# Designing a minibinder against the exodeoxyribonuclease 7 small subunit

A tryptophan stands out on the helical face of the exodeoxyribonuclease 7 small subunit, its broad ring surrounded by hydrophobic side chains, with charged residues farther out. The starting design is a 91-residue minibinder that lays two helices and a connecting loop across this face. All structures and binding effects here are computed rather than measured, and they may be mistaken.

Target sequence: MSQEPPARPDPATLSYEQARAELVDVVQRLEQGAATLEDSLALWERGEALAARCQEWLDGARDRLARVSPASGGATEAPAPAERDR

Starting design: PSEEERAIRLVRVAVRALARALRREARRGGISREAIARFLARVLRIAFAEAPESARRRLRRWLEREFEGDPVREELLEIYDRVEREYRESR

Predicted complex (target, then binder):
């Protein structure tokens, strides 16, 4: 699948796994250095937003664990599994 | 791959990308050193949250070896050590 329309969703709407996977892709592209300076700046900006999104998820998960006492009232909707074997 | 391996891989790729950015941007200032340091700090905090503490020694050791003889090595290590200390102190 060579090309899909690049309607890139805002990183703020991504799940942890989606943001993390895209973050890896962005940093790999930056590592390769194949893009122009302008493309590198755009990748950089997106990478920062993706990393911030991942951090939001991790901070939120940590806050839930810090509230050790929530009975089993857990998620009203089962979220996407972060550690599924796929 | 374990969460540790996933975290190590993320840091490795990110550090290499940021080292390249440090070398280029230090000459012309496209992306500031502060922005590079901030991005690395975010990636490191992700990895520190995902992986056990023992992985931090492996990451630091990898960074030392990967950039042996590279001028950016000390800057990357300084950022790494600062973020690790702050993460431990804020826990």

Each mutant is made from the best design so far and compared with it. Mutations always refer to the binder.

## 1. A17M + R42Y

Against the target, the A17M + R42Y form is predicted to perform far worse than the starting design. In the binder's first helix, A17 nestles against target V27, L30 and E31, while R42 in the second helix rests on target A51. The mutant has no reliable bound structure. Methionine may overfill the alanine's space, but the tyrosine could also be responsible.

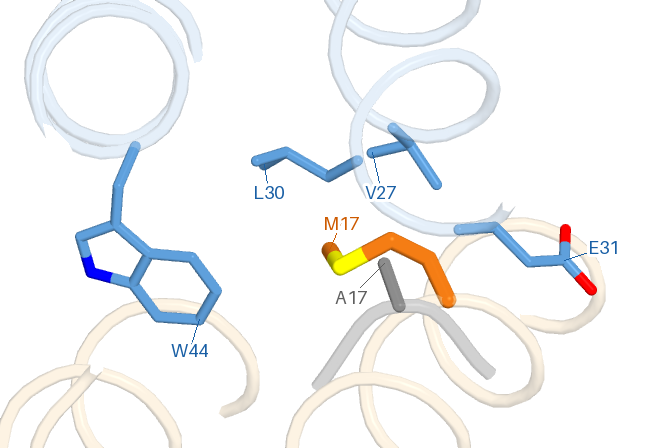
A17M near target V27, L30, E31 and W44, with the old side chain in gray, the new one in orange and target residues in blue. Throughout, dashed lines are the polar contacts of just the one model drawn; the text follows the consensus of the predictions, so the two can differ.

## 2. A17R

The A17R variant should bind far less tightly than the starting design. Arginine alone replaces the methyl group facing target V27, L30 and E31, and no convincing complex emerges. Although target E31 offers an opposite charge, both long replacements tried here fare badly, suggesting that the spot has room only for a small residue.

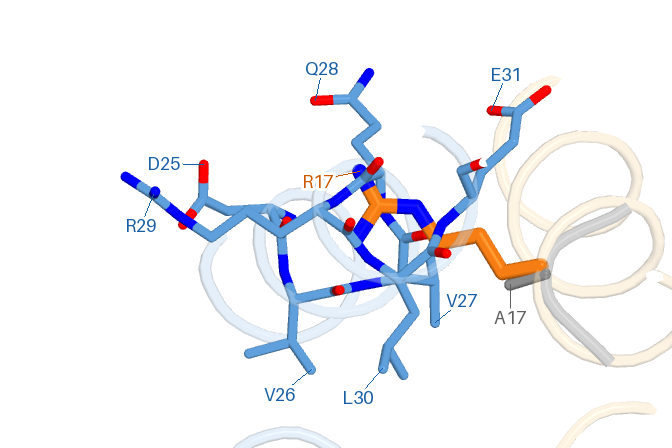
A17R laid onto the earlier design's pose, beside target V27, Q28, L30 and E31.

## 3. V13L

The likely effect of V13L is that binding gets stronger. Leucine keeps the valine's partners, target V27 and Q28, and its extra reach from the first helix may give a snugger fit. Leucine also generally suits a helix better than valine does. Elsewhere, binder R42 gains contact with target A52, and binder R20 stops resting against target E31. V13L is carried forward.

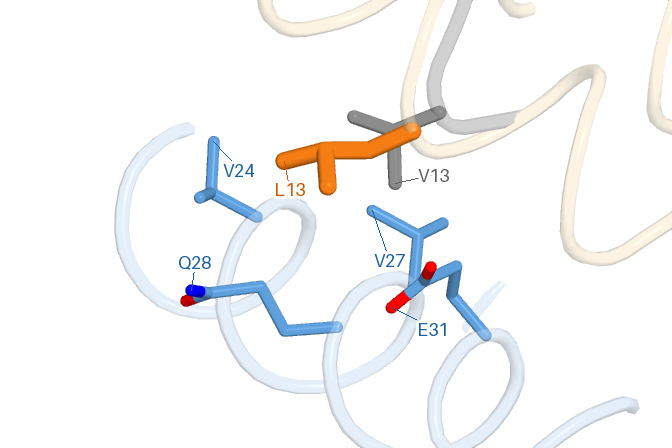
V13L among target V24, V27, Q28 and E31.

## 4. R6Q + F39Y

The short version for R6Q + F39Y: likely much worse binding. Binder R6 forms a salt bridge with target E17 and a backbone hydrogen bond with target R20. Binder F39, in the second helix, lies among target L23, V27, W44, G47 and E48. The mutant's placement is uncertain. Glutamine gives up the charge pair and tyrosine brings a hydroxyl to a largely nonpolar pocket, so either could do the damage.

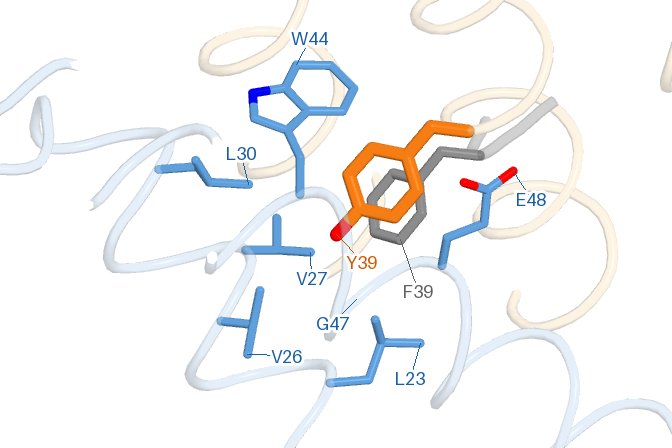
F39Y with target L23, V27, W44, G47 and E48 around it.

## 5. L10V + A14G

With L10V + A14G, the modelled complex seems far more loosely bound. Binder L10 covers target L23, V24 and part of R20, while A14, a turn along the first helix, only grazes target V27. No dependable pose is found for the mutant. Both mutations remove hydrophobic surface, and glycine may also loosen the helix, but their effects cannot be separated.

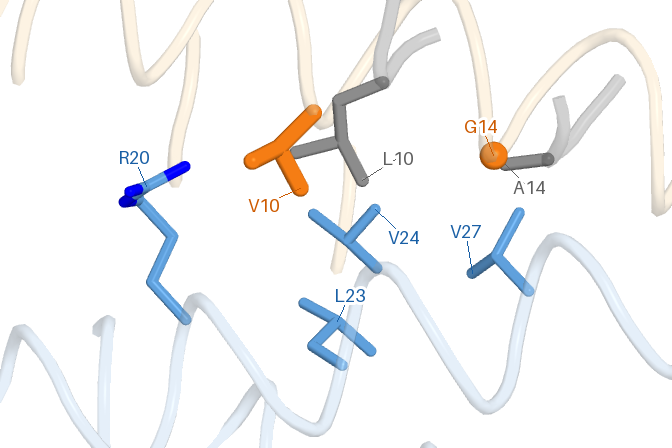
L10V and A14G facing target R20, L23, V24 and V27.

## 6. V43F

Think of V43F as a large downgrade to predicted binding. V43 sits in the binder's second helix without lasting contact with the target, yet this mutation alone leaves the complex poorly defined. Lost contacts cannot explain that. The large ring may crowd the binder's own core or the neighbouring interface.

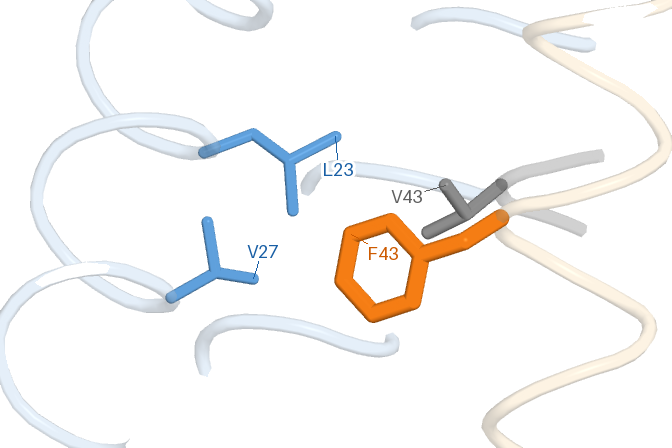
V43F laid onto the earlier design's pose, near target L23 and V27.

## 7. L10N + A49W

Against the target, the L10N + A49W form is expected to perform far worse than the best design so far. Binder L10 lies on target R20, L23 and V24, and A49, late in the second helix, touches target L58. The mutant has no trustworthy bound arrangement. Asparagine, like valine earlier, is shorter than leucine and may cover its patch poorly, though the bulky tryptophan is an equally open explanation.

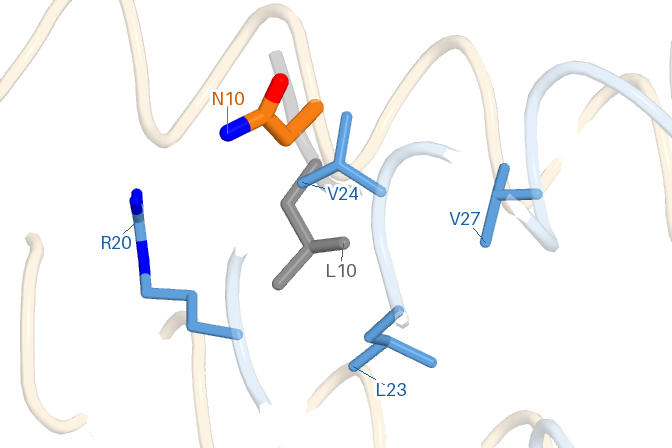
L10N beside target R20, L23, V24 and V27.

## 8. A14L + R38N

The A14L + R38N variant should bind much less tightly than the best design so far. Binder A14 just brushes target V27, and R38, in the second helix, pairs with target E48. The mutant cannot be placed with confidence. Leucine may be too large for the gap between the helices, and asparagine cannot make the salt bridge, but neither mutation is tested alone.

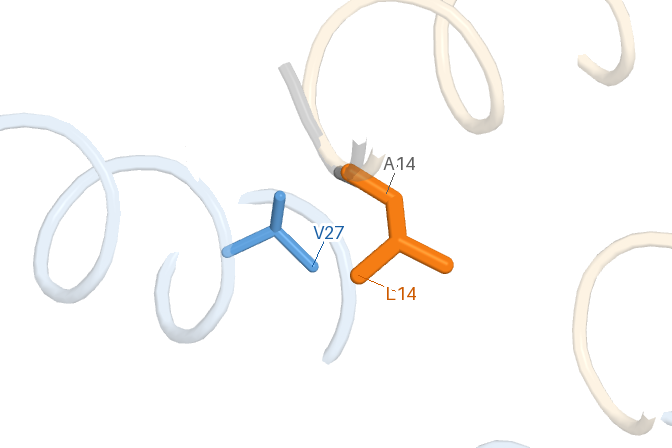
A14L opposite target V27.

## 9. L13R + R20H

The likely effect of L13R + R20H is that binding gets weaker. Where binder L13 sits firmly on target V27 and Q28, arginine only skims them and E31. Binder R20 hydrogen-bonds to the backbone of target E31 and touches G33, whereas the shorter histidine merely brushes target L30 and E31. New contacts, binder A14 with target V27 and binder A21 with target W44, apparently do not make up for these losses.

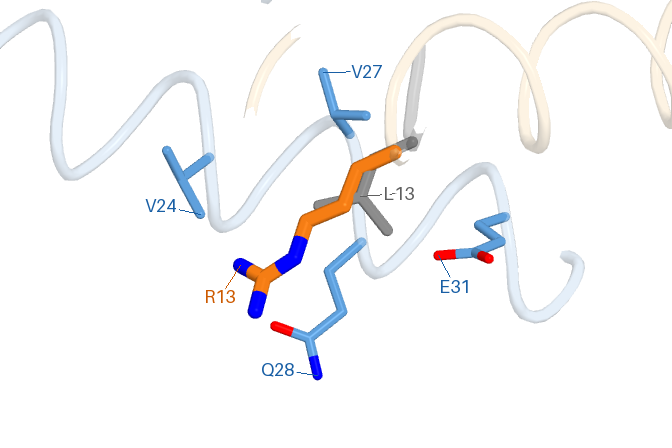
L13R next to target V24, V27, Q28 and E31.

## 10. R38K

The short version for R38K: likely no change in binding. Lysine keeps the positive charge but makes only slight contact with target E48, in place of the arginine's salt bridge. That particular bridge therefore seems dispensable, which hints that A14L matters in mutant 8, although asparagine there also removes the charge. R38 is retained.

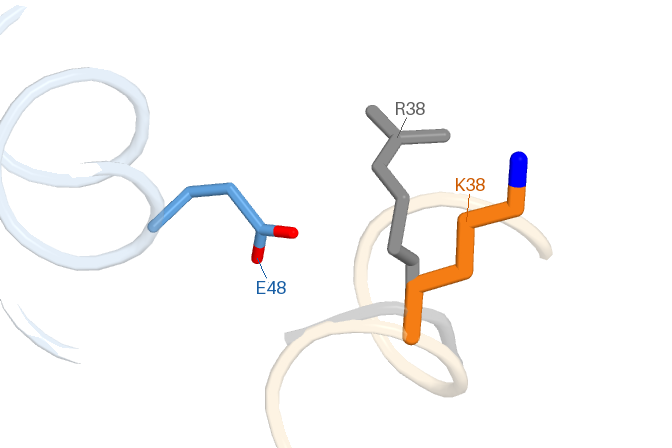
R38K near target E48.

## 11. E3L + A7Q

With E3L + A7Q, the predicted complex seems much more loosely bound. Near the start of the first helix, binder position 3 has no lasting target contact as either residue. Glutamine at 7 presses on target R20, which alanine only grazes. Meanwhile, binder L10 loses target R20, and binder L13 loses target V27 and Q28. The longer side chain at 7 may lever the helix away, but a role for E3L is not excluded.

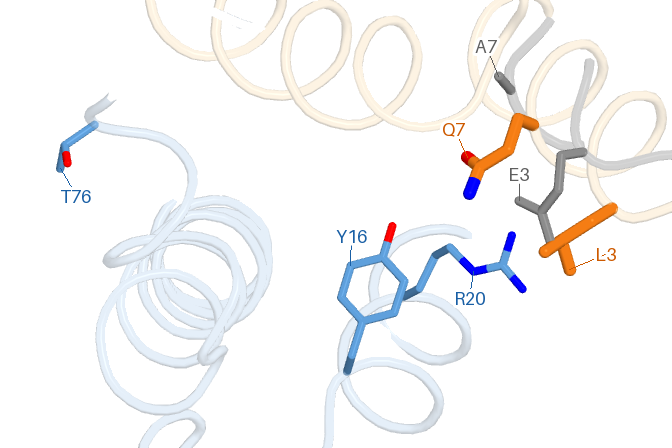
A7Q and E3L, shown with target Y16, R20 and T76.

## 12. A7I + A49I

Think of A7I + A49I as a major downgrade to expected binding. Binder A7 lies lightly against target R20 and A49 rests on target L58, and with isoleucine at both the bound pose becomes unreliable. Branching close to the backbone could cause crowding or strain either helix. Which position matters more is unresolved.

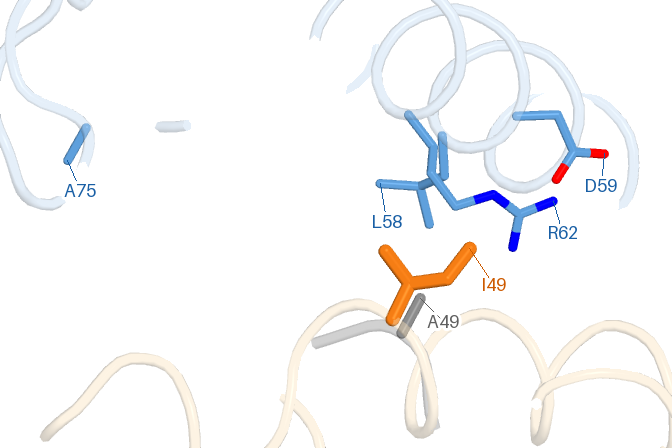
A49I near target L58, D59, R62 and A75.

## 13. L18A + A49E

Against the target, the L18A + A49E form is predicted to perform far better than the best design so far. Glutamate at 49 keeps the contact with target L58 and adds a salt bridge to target R62, despite coming close to the like-charged target D59. In the first helix, trimming L18 to alanine leaves only a light touch on target W44. Binder A21 now meets that ring, and binder R42 forms a salt bridge with target E48.

The new charge pairs may help, and the smaller residue may let the binder settle around the tryptophan. Neither mutation can take sole credit, and both are carried forward.

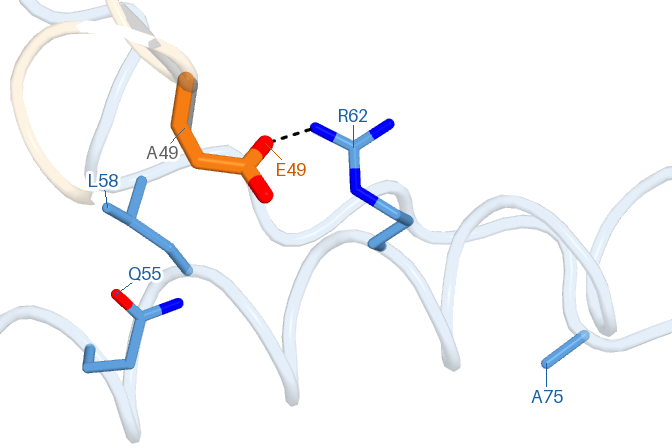
A49E with target Q55, L58, R62 and A75.

## 14. A37S + R42H

The A37S + R42H variant should bind less tightly than the best design so far. Position 37, in the binder's second helix, has no steady target contact before or after. Histidine at 42 still rests on target A51 but loses the salt bridge to target E48. A shorter, mostly neutral side chain plausibly accounts for the decline, although serine could also weaken the helix.

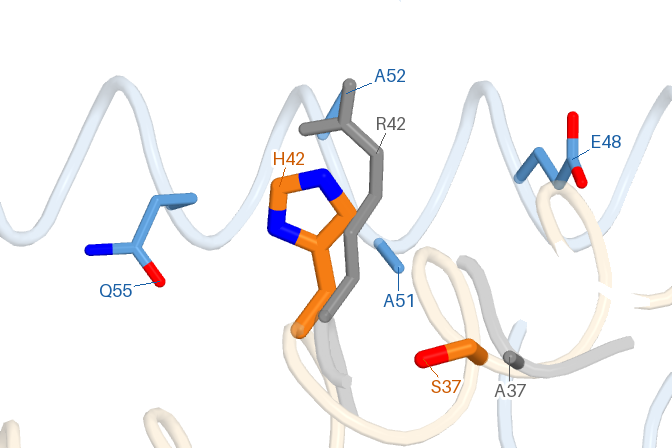
R42H and A37S, shown with target E48, A51, A52 and Q55.

## 15. R9Y + I31L

The likely effect of R9Y + I31L is that binding gets neither stronger nor weaker. Binder R9, in the first helix, only skims target V24 and Q28, while tyrosine hydrogen-bonds to Q28. In the binder's loop, leucine at 31 covers target L41 and W44 as isoleucine does. The extra hydrogen bond brings no evident net gain, perhaps because it competes with water. Neither mutation is kept.

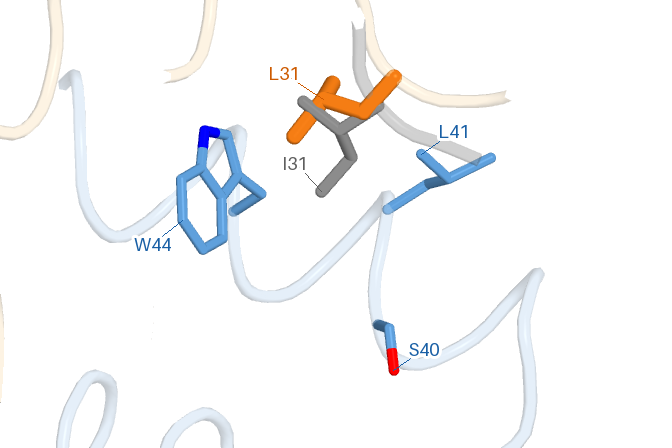
I31L against target S40, L41 and W44.

## 16. A7V + F39L

The short version for A7V + F39L: likely far worse binding. Valine at 7 grazes target R20 much as alanine does. Leucine at 39 keeps target W44 and G47 but loses the phenylalanine's contacts with L23, V27 and E48, suggesting an underfilled pocket, though A7V may contribute.

The interface also shifts. Binder R6 loses its backbone hydrogen bond with target R20, and binder E49 leaves target L58, while binder R20 and I31 pick up target Q32 and S40, respectively.

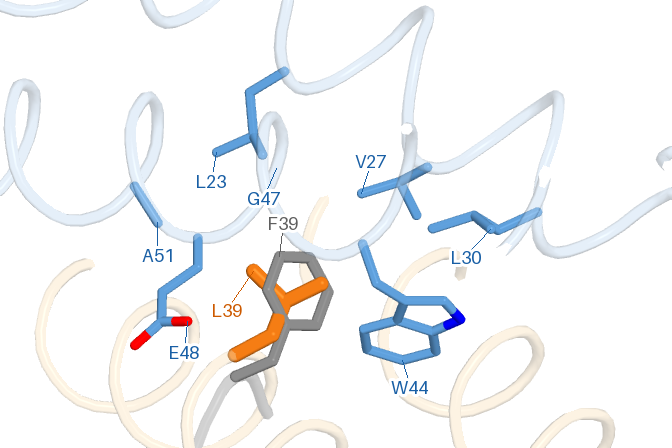
F39L surrounded by target L23, V27, W44, G47 and E48.

## 17. R16F + F39M

With R16F + F39M, the computed complex seems far more loosely bound. Phenylalanine at 16, in the first helix, still lies against target E31 but lacks the arginine's complementary charge. Methionine at 39 reaches target W44, G47 and E48, and binder I31 gains target S40. Like leucine, however, methionine misses target L23 and V27. This repeated loss points toward position 39, without ruling out R16F.

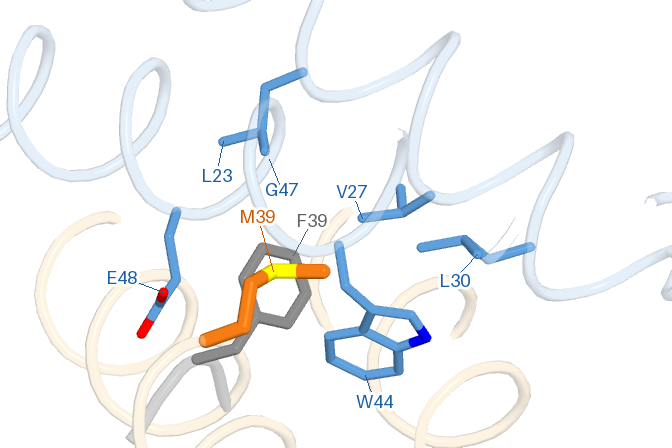
F39M amid target L23, V27, W44, G47 and E48.

## The resulting design

The best design overall is mutant 13, carrying V13L + L18A + A49E. It is predicted to bind far better than the starting design, with a confidently modelled interface.

Final sequence: PSEEERAIRLVRLAVRAAARALRREARRGGISREAIARFLARVLRIAFEEAPESARRRLRRWLEREFEGDPVREELLEIYDRVEREYRESR

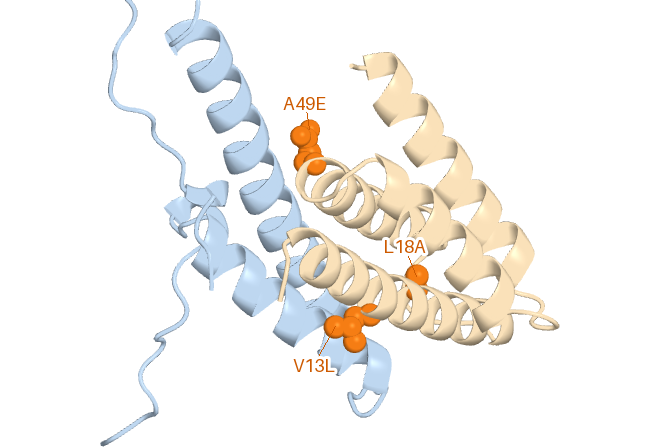
The whole final complex, with the target in pale blue, the binder in pale orange and the side chains that differ from the start as orange spheres.

## What this target wants from a binder

The predictions favor a closely fitted hydrophobic centre. Binder F39 spans the space from target L23 and V27 to W44, and every replacement fares badly, though always alongside another mutation. Leucines at binder positions 10 and 13 cover the target helix from R20 to Q28, with leucine preferred over valine at 13. Binder A21, I31 and I36 gather around target W44, with leucine apparently acceptable at 31, and binder I46 covers target A51, C54 and L58.

Around that centre, the predictions favor complementary polar groups: binder R6 with target E17, R42 with target E48, E49 with target R62, and E50 with target Y16 and R20. Binder R20 adds a hydrogen bond to the backbone of target E31. The support for E49 comes jointly with alanine at 18, while position 38 accepts arginine or lysine.

The clearest things to avoid are a long side chain at binder position 17 and a bulky ring at 43. Paired mutations also argue, less firmly, for keeping alanine at 7 and 14 and for leaving L10 and R42 at full length.